# Mutating a minibinder against a ProQ/FinO domain

The surface this binder covered, on a ProQ/FinO domain-containing protein from Betaproteobacteria, was made of helices and neighbouring loops, with hydrophobic side chains set among charged and polar ones.

Target sequence: MPNIPQHRDPVLAQLIAAYPAFRDTRPLALGIHKLIMAAHPEIDKGALRKTLQRYTAATKYLKAIAAGGARFGLDGQPAGEITAEQQKQAADSVKERFRKQAEQRREMLKAQEHQTKLNQLVDKFKQR

Starting 64-residue binder: PSIRERARRLLEALKDWGAPQKDIERAERLLREAKSDAELRRGIRRLRRRVPPALVEVPNPDAQ

Predicted structure:
Amino acid sequence: MPNIPQHRDPVLAQLIAAYPAFRDTRPLALGIHKLIMAAHPEIDKGALRKTLQRYTAATKYLKAIAAGGARFGLDGQPAGEITAEQQKQAADSVKERFRKQAEQRREMLKAQEHQTKLNQLVDKFKQR
Amino acid sequence: PSIRERARRLLEALKDWGAPQKDIERAERLLREAKSDAELRRGIRRLRRRVPPALVEVPNPDAQ
């Protein structure tokens, strides 16, 4: 689920409101979940884990990683680098998602075309 | 690092992330019971999907 609306995920909405790194979809420092838990003890740890897993799996975030460069902490300052391996893995993931989406769209159109032809055939025989 | 050391790092990443207990138990079983590097690599490949690789340093079983 690449783009989760903010109003459907109140933890994400809180993070976007509080932190530039989330607002701007910046690559996040490794271990940032620990920093968030320390700063926000009121956030349920399980809910935070699910939010971060979904957010960092989204295509928008993966594209930010694929672009490379620095990672950022909660204060918006550089905190580490994206490794070449991580950059490549993100780029490959984005490419595979596009490939699967194109394949799914092609199969859906084939199925729709087949159903349309069947309906036309049925209608033709009904008139007799 | 050896493939067994990578499996140990995967277990620590799962614990650090707070993964469901079933995933932690699978990683522990992998370390205890795997008989070959190939078995370890397959287990790491399967389990690494349970942590967000963008936020947690996770071993790549196929890296040099």

All structures and effects here came from computer predictions, with no experimental confirmation.

At the start, binder D16 and W17, on the first helix, lay against target H33, K34, R49 and L52. In the binder's C-terminal loop, A54 and L55 covered a largely hydrophobic patch, and N60 reached target E85. Each design was compared with the parent sequence, meaning the best one so far. Below, residues belong to the binder unless labelled as the target's.

## P53V+A54K+V56K

Under P53V+A54K+V56K, predicted affinity fell sharply. A54 had rested on target T56 and Y61, with its backbone hydrogen-bonded to target R71, while its loop neighbours P53 and V56 contributed little contact. The variant could not be placed reliably. A lysine near that arginine may have been repelled.

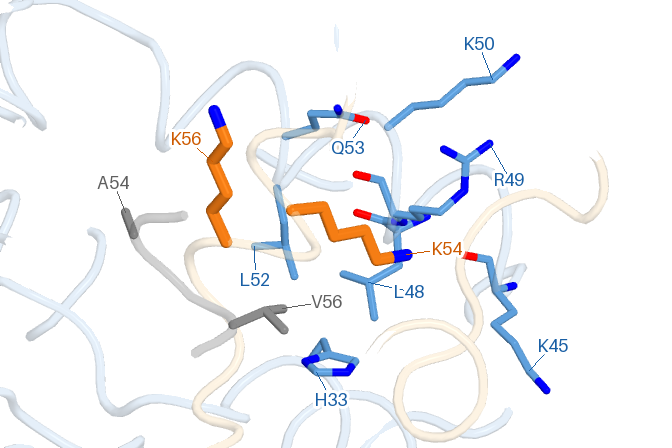
A54K and V56K, overlaid on the earlier pose near target H33, R49 and L52, with old side chains gray, new ones orange and target residues blue. Here and below, any dashes link polar atoms that lie close in one sampled model; the discussion ignores those that don't recur across predictions.

## V51Q+E57K

Given V51Q+E57K, the binder was expected to bind worse. These loop positions had only grazed target Q53 and L30, so the old contacts explained little, and the new pose was uncertain. Reversing a charge beside a basic surface was one possible cause.

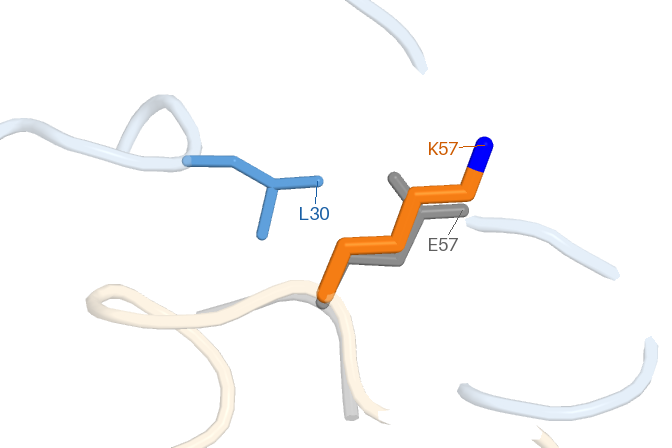
E57K beside target L30.

## L55N+N60H

Introduced into the parent sequence, L55N+N60H produced a predicted loss in binding. L55 had nestled among target L28, I32, L52 and T56, and N60 had hydrogen-bonded to target E85. No dependable pose emerged. Polar asparagine seemed a poor substitute for leucine in such a greasy site.

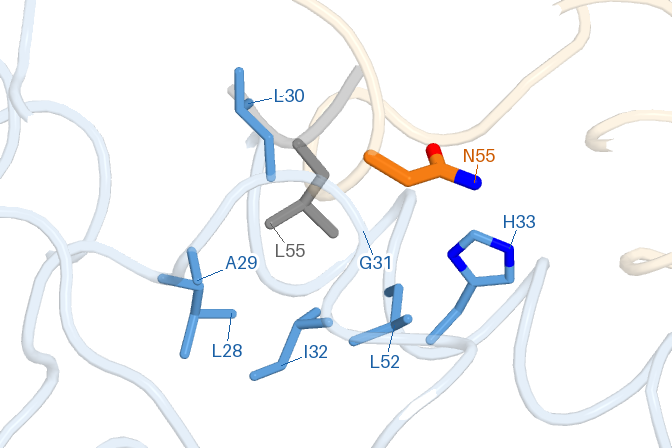
L55N near target L28, I32 and L52.

## P20E+R50P+N60H

For P20E+R50P+N60H, the prediction was roughly parity, and the parent sequence stayed. Loop position 20 lost a faint contact with target R49, and position 50, in the third helix, still brushed target Q53. H60 traded target E85 for packing against target Q89. Its tolerance here pointed to L55N as the likelier problem in the previous design.

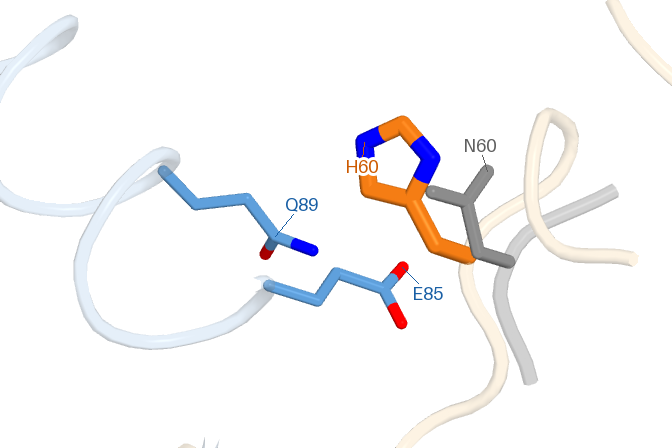
N60H with target E85 and Q89.

## L55Y+N60S

The L55Y+N60S variant was predicted to be less able to bind, and its placement was unresolved. Tyrosine may have been too bulky for the leucine's site, although shortening N60 could also have cost the bond to target E85.

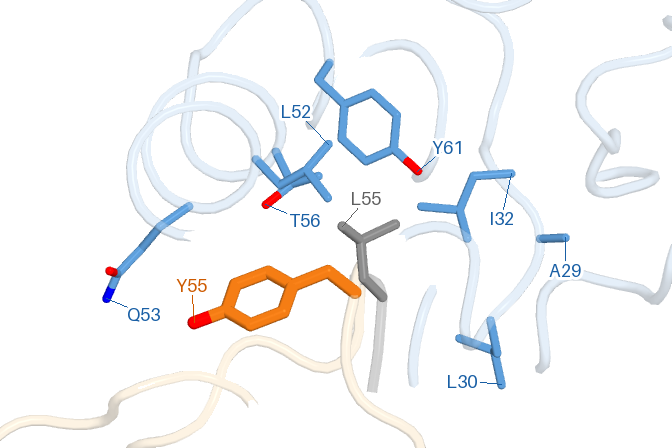
L55Y among target I32, L52, T56 and Y61.

## G18S+V51L+A63S

G18S+V51L+A63S came out probably tighter, and became the parent sequence. Just past the first helix, G18 had skimmed target R49, whereas S18 packed against target K45. L51 and S63 remained peripheral. E57 settled onto target L30, while L55 lost a backbone hydrogen bond to target G31. The added packing plausibly helped, but no mutation could be credited alone.

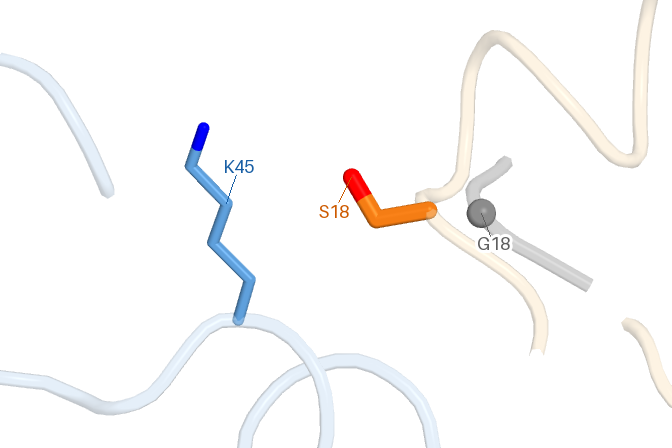
G18S beside target K45.

## P52N+L55Q

With P52N+L55Q, computed affinity dropped steeply. In the parent's loop, P52 lay against target L52 and Q53, next to the patch held by L55. Making both polar probably removed much of the hydrophobic grip, and no convincing pose remained.

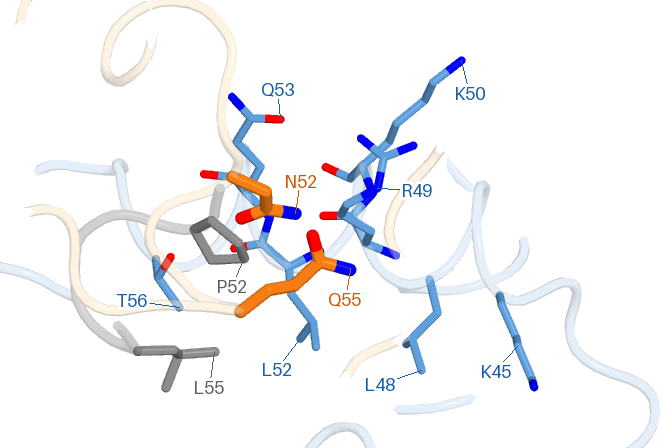
P52N and L55Q, overlaid on the earlier pose near target L52, Q53 and T56.

## W17H+L55H+E57Q

A binder carrying W17H+L55H+E57Q was expected to bind far worse. W17 had spread its ring over target H33, R49 and L52. The complex was poorly defined, perhaps because histidine offered less nonpolar surface at both 17 and 55. The effect of neutralising E57 could not be separated.

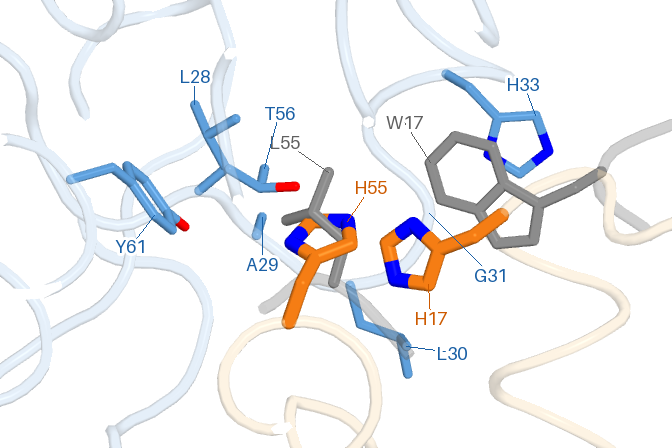
W17H and L55H near target L28, H33 and Y61.

## A19Y+A54G+L55M

Adding A19Y+A54G+L55M brought a modelled loss in binding. Y19, in the loop after the first helix, turned a glancing contact with target R49 into packing and hydrogen-bonded to target Q53. However, G54 lost target Y61, keeping only its backbone bond to target R71. M55 held target L28 and T56 but released target I32 and L52. Thinner hydrophobic packing apparently outweighed the new contacts.

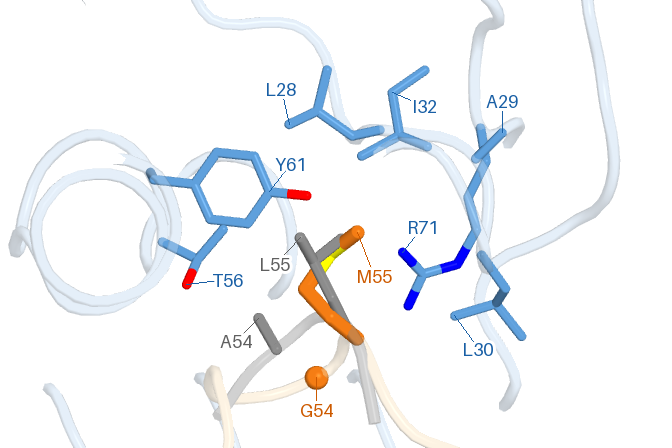
A54G and L55M with target L28, I32, Y61 and R71.

## W17Y+L51Q+P52S

For W17Y+L51Q+P52S, the forecast was a large affinity loss. L51 had been marginal, but W17 and P52 had both pressed on target L52. Smaller, more polar replacements may have uncovered that leucine, though the pose was too uncertain to tell.

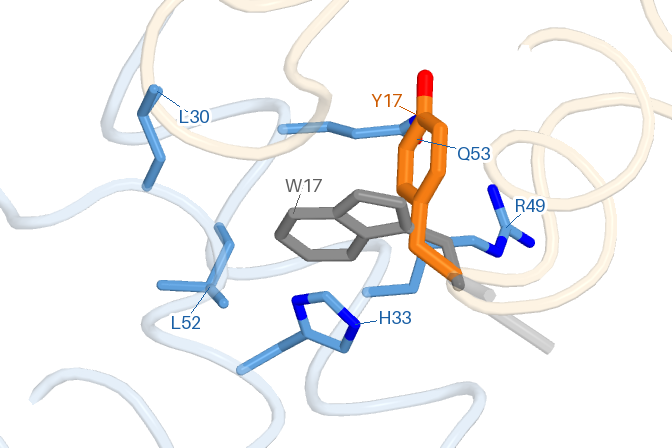
W17Y near target H33, R49 and L52.

## W17Y+A54W

The W17Y+A54W variant was modelled as a weaker binder. Y17 kept target H33 and R49 and hydrogen-bonded to the latter's backbone, but no longer reached target L52. W54 left target Y61 for target L62, Q86, Q89 and A90. The wider reach evidently did not compensate for the original packing.

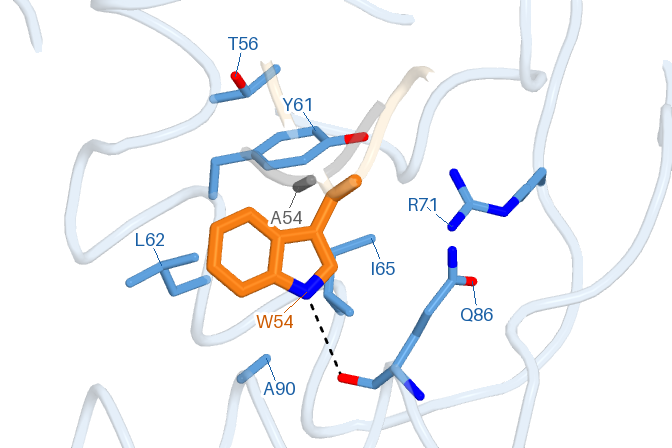
A54W among target Y61, L62, Q86 and A90.

## D16Q+P52H

D16Q+P52H looked much looser in the prediction. D16 had formed a salt bridge with target K34 and hydrogen bonds with target H33. Glutamine lacked the charge for that bridge, and histidine lacked proline's compact, rigid ring. Either could have explained the loss, and no reliable pose was found.

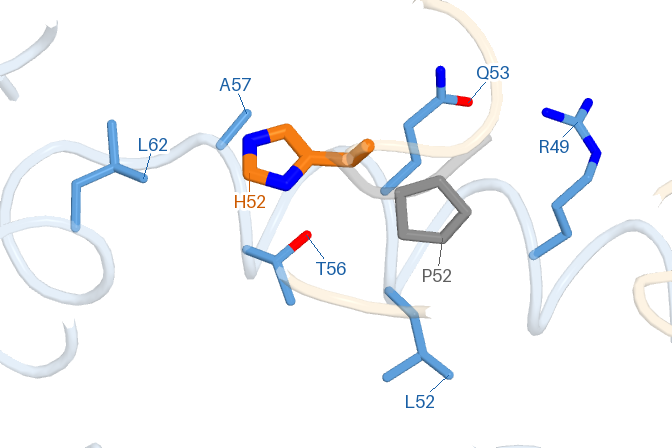
P52H near target L52, Q53 and T56.

## S18L+A19E+E57K

Under S18L+A19E+E57K, predicted affinity moved downward. L18 extended its packing from target K45 to target H33, L48 and R49, while E19 stayed marginal. K57 came off target L30, and P52 off target Q53. W17, P20 and L55 gained contacts, so the loss had no simple explanation, although this was the second decline involving E57K.

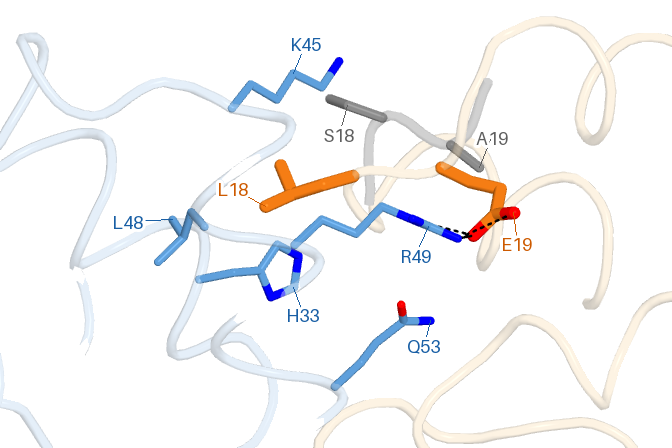
S18L and A19E with target H33, K45, L48 and R49.

## I3Q+A54N

Given I3Q+A54N, the binder was expected to bind better, and both mutations were carried forward. N54 exchanged target Y61 for target I65 and retained the backbone bond to target R71. P53 gained packing and a backbone hydrogen bond with target T56, and P20 met target R49. Position 3, in the first helix, made no lasting contact either way, so a reseated loop was the likelier explanation.

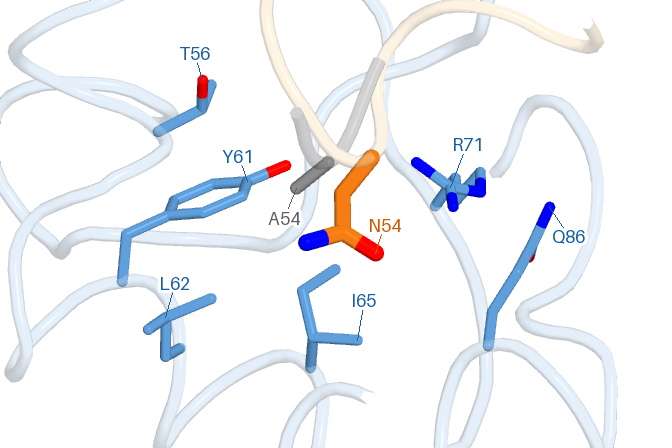
A54N with target T56, Y61, I65 and R71.

## N54P+V56I

Introduced next, N54P+V56I produced a predicted gain and became the parent sequence. P54 moved from target I65 onto target T56 and Y61, still bonded to target R71, while position 56 continued to graze target L30. P59 gained packing on target E85, though the recent P20 and P53 contacts disappeared. Proline may have stiffened the loop while supplying a compact nonpolar face.

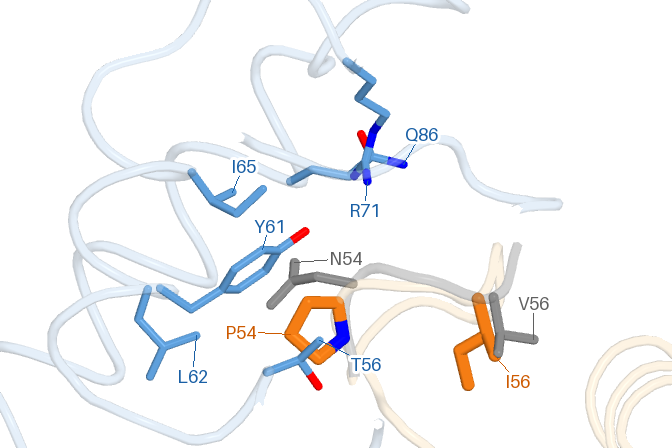
N54P and V56I, with target T56, Y61 and R71.

## R50L+N60W

For R50L+N60W, the computed result was a large loss. Both positions had been peripheral. L50 gained a backbone hydrogen bond to target R49, and W60 still only brushed target Q89. Elsewhere, L55 regained target I32, but S18 lost its backbone bond to target R49 and P52 left target L52. Those shifts only partly explained so steep a fall.

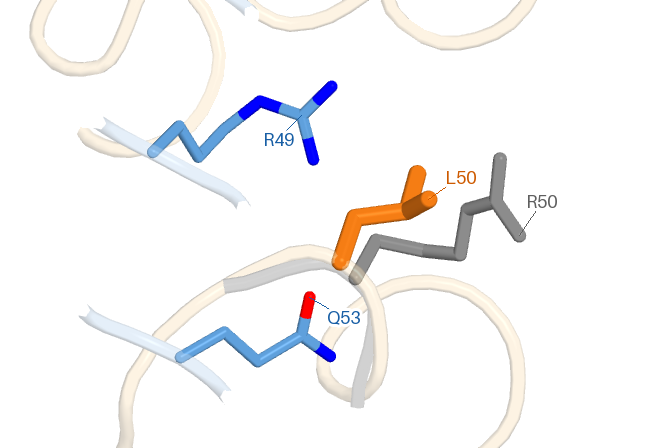
R50L beside target R49 and Q53.

## W17I+L55M

The W17I+L55M variant was predicted to be far less able to bind, and had no trustworthy pose. Both replacements were hydrophobic, so shape presumably mattered too. Isoleucine lacked the broad ring that had spanned target H33, R49 and L52, and methionine had already packed less fully at 55.

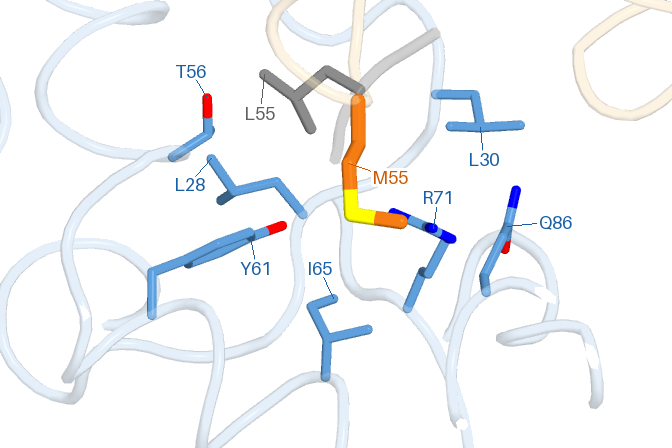
L55M near target L28, T56 and Y61.

## L55N+P59K

L55N+P59K was probably much looser than the parent sequence. L55 had covered target L28, L52 and T56, and P59 had leaned on target E85. The pose was undetermined, and any attraction between lysine and that glutamate apparently failed to offset the changes.

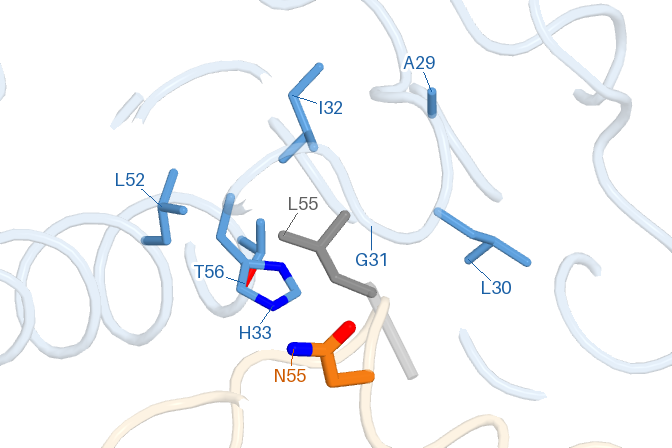
L55N near target I32, L52 and T56.

## L51N+P52W

With L51N+P52W, modelled affinity fell heavily, and the binder could not be placed with confidence. L51 had only skimmed target R49 and Q53, making P52 the stronger suspect. Tryptophan may have crowded target L52 and Q53 or let the loop change shape.

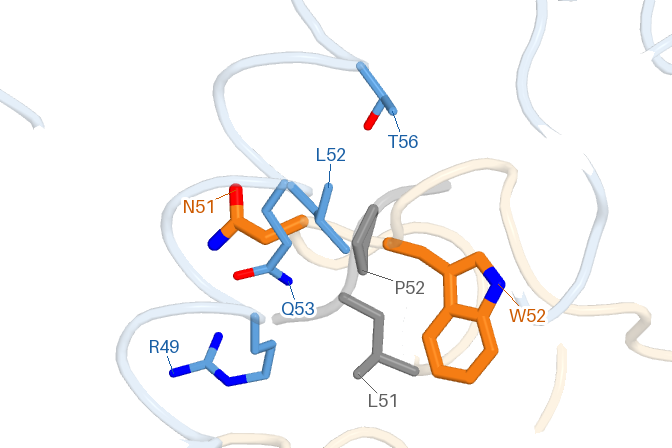
L51N and P52W near target R49, L52 and Q53.

## The best design and what this target wanted

The best design carried I3Q+G18S+V51L+A54P+V56I+A63S. It was predicted to bind far better than the start, with a confidently modelled interface.

Final sequence: PSQRERARRLLEALKDWSAPQKDIERAERLLREAKSDAELRRGIRRLRRRLPPPLIEVPNPDSQ

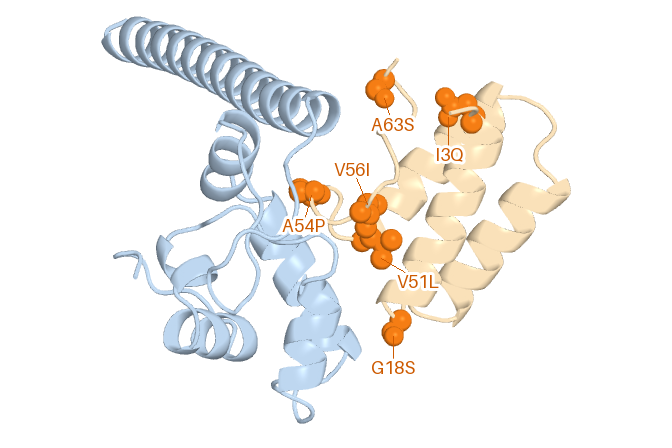
The final complex, with the target pale blue, the binder pale orange and side chains that differ from the start as orange spheres.

The predictions favored a hydrophobic centre in which W17, P52 and L55 all met target L52. That meant a broad aromatic ring at 17, a compact rigid one at 52 and a branched aliphatic chain at 55. Every design replacing one of them scored worse, though always alongside other mutations. At 54, the best design used proline against target T56 and Y61, with a backbone bond to target R71.

Around that centre, the predictions favored an acidic D16 for target K34, a small S18 by target K45 and R49, and E57 against target L30. P59 on target E85, plus hydrogen bonds from binder R48 to target Q89 and from binder R49's backbone to target Q53, completed the rim.

They argued against polar or oversized residues at 52 and 55, smaller ones at 17, and new lysines in the C-terminal loop. Extra contacts at the edge did not rescue designs that loosened the central packing.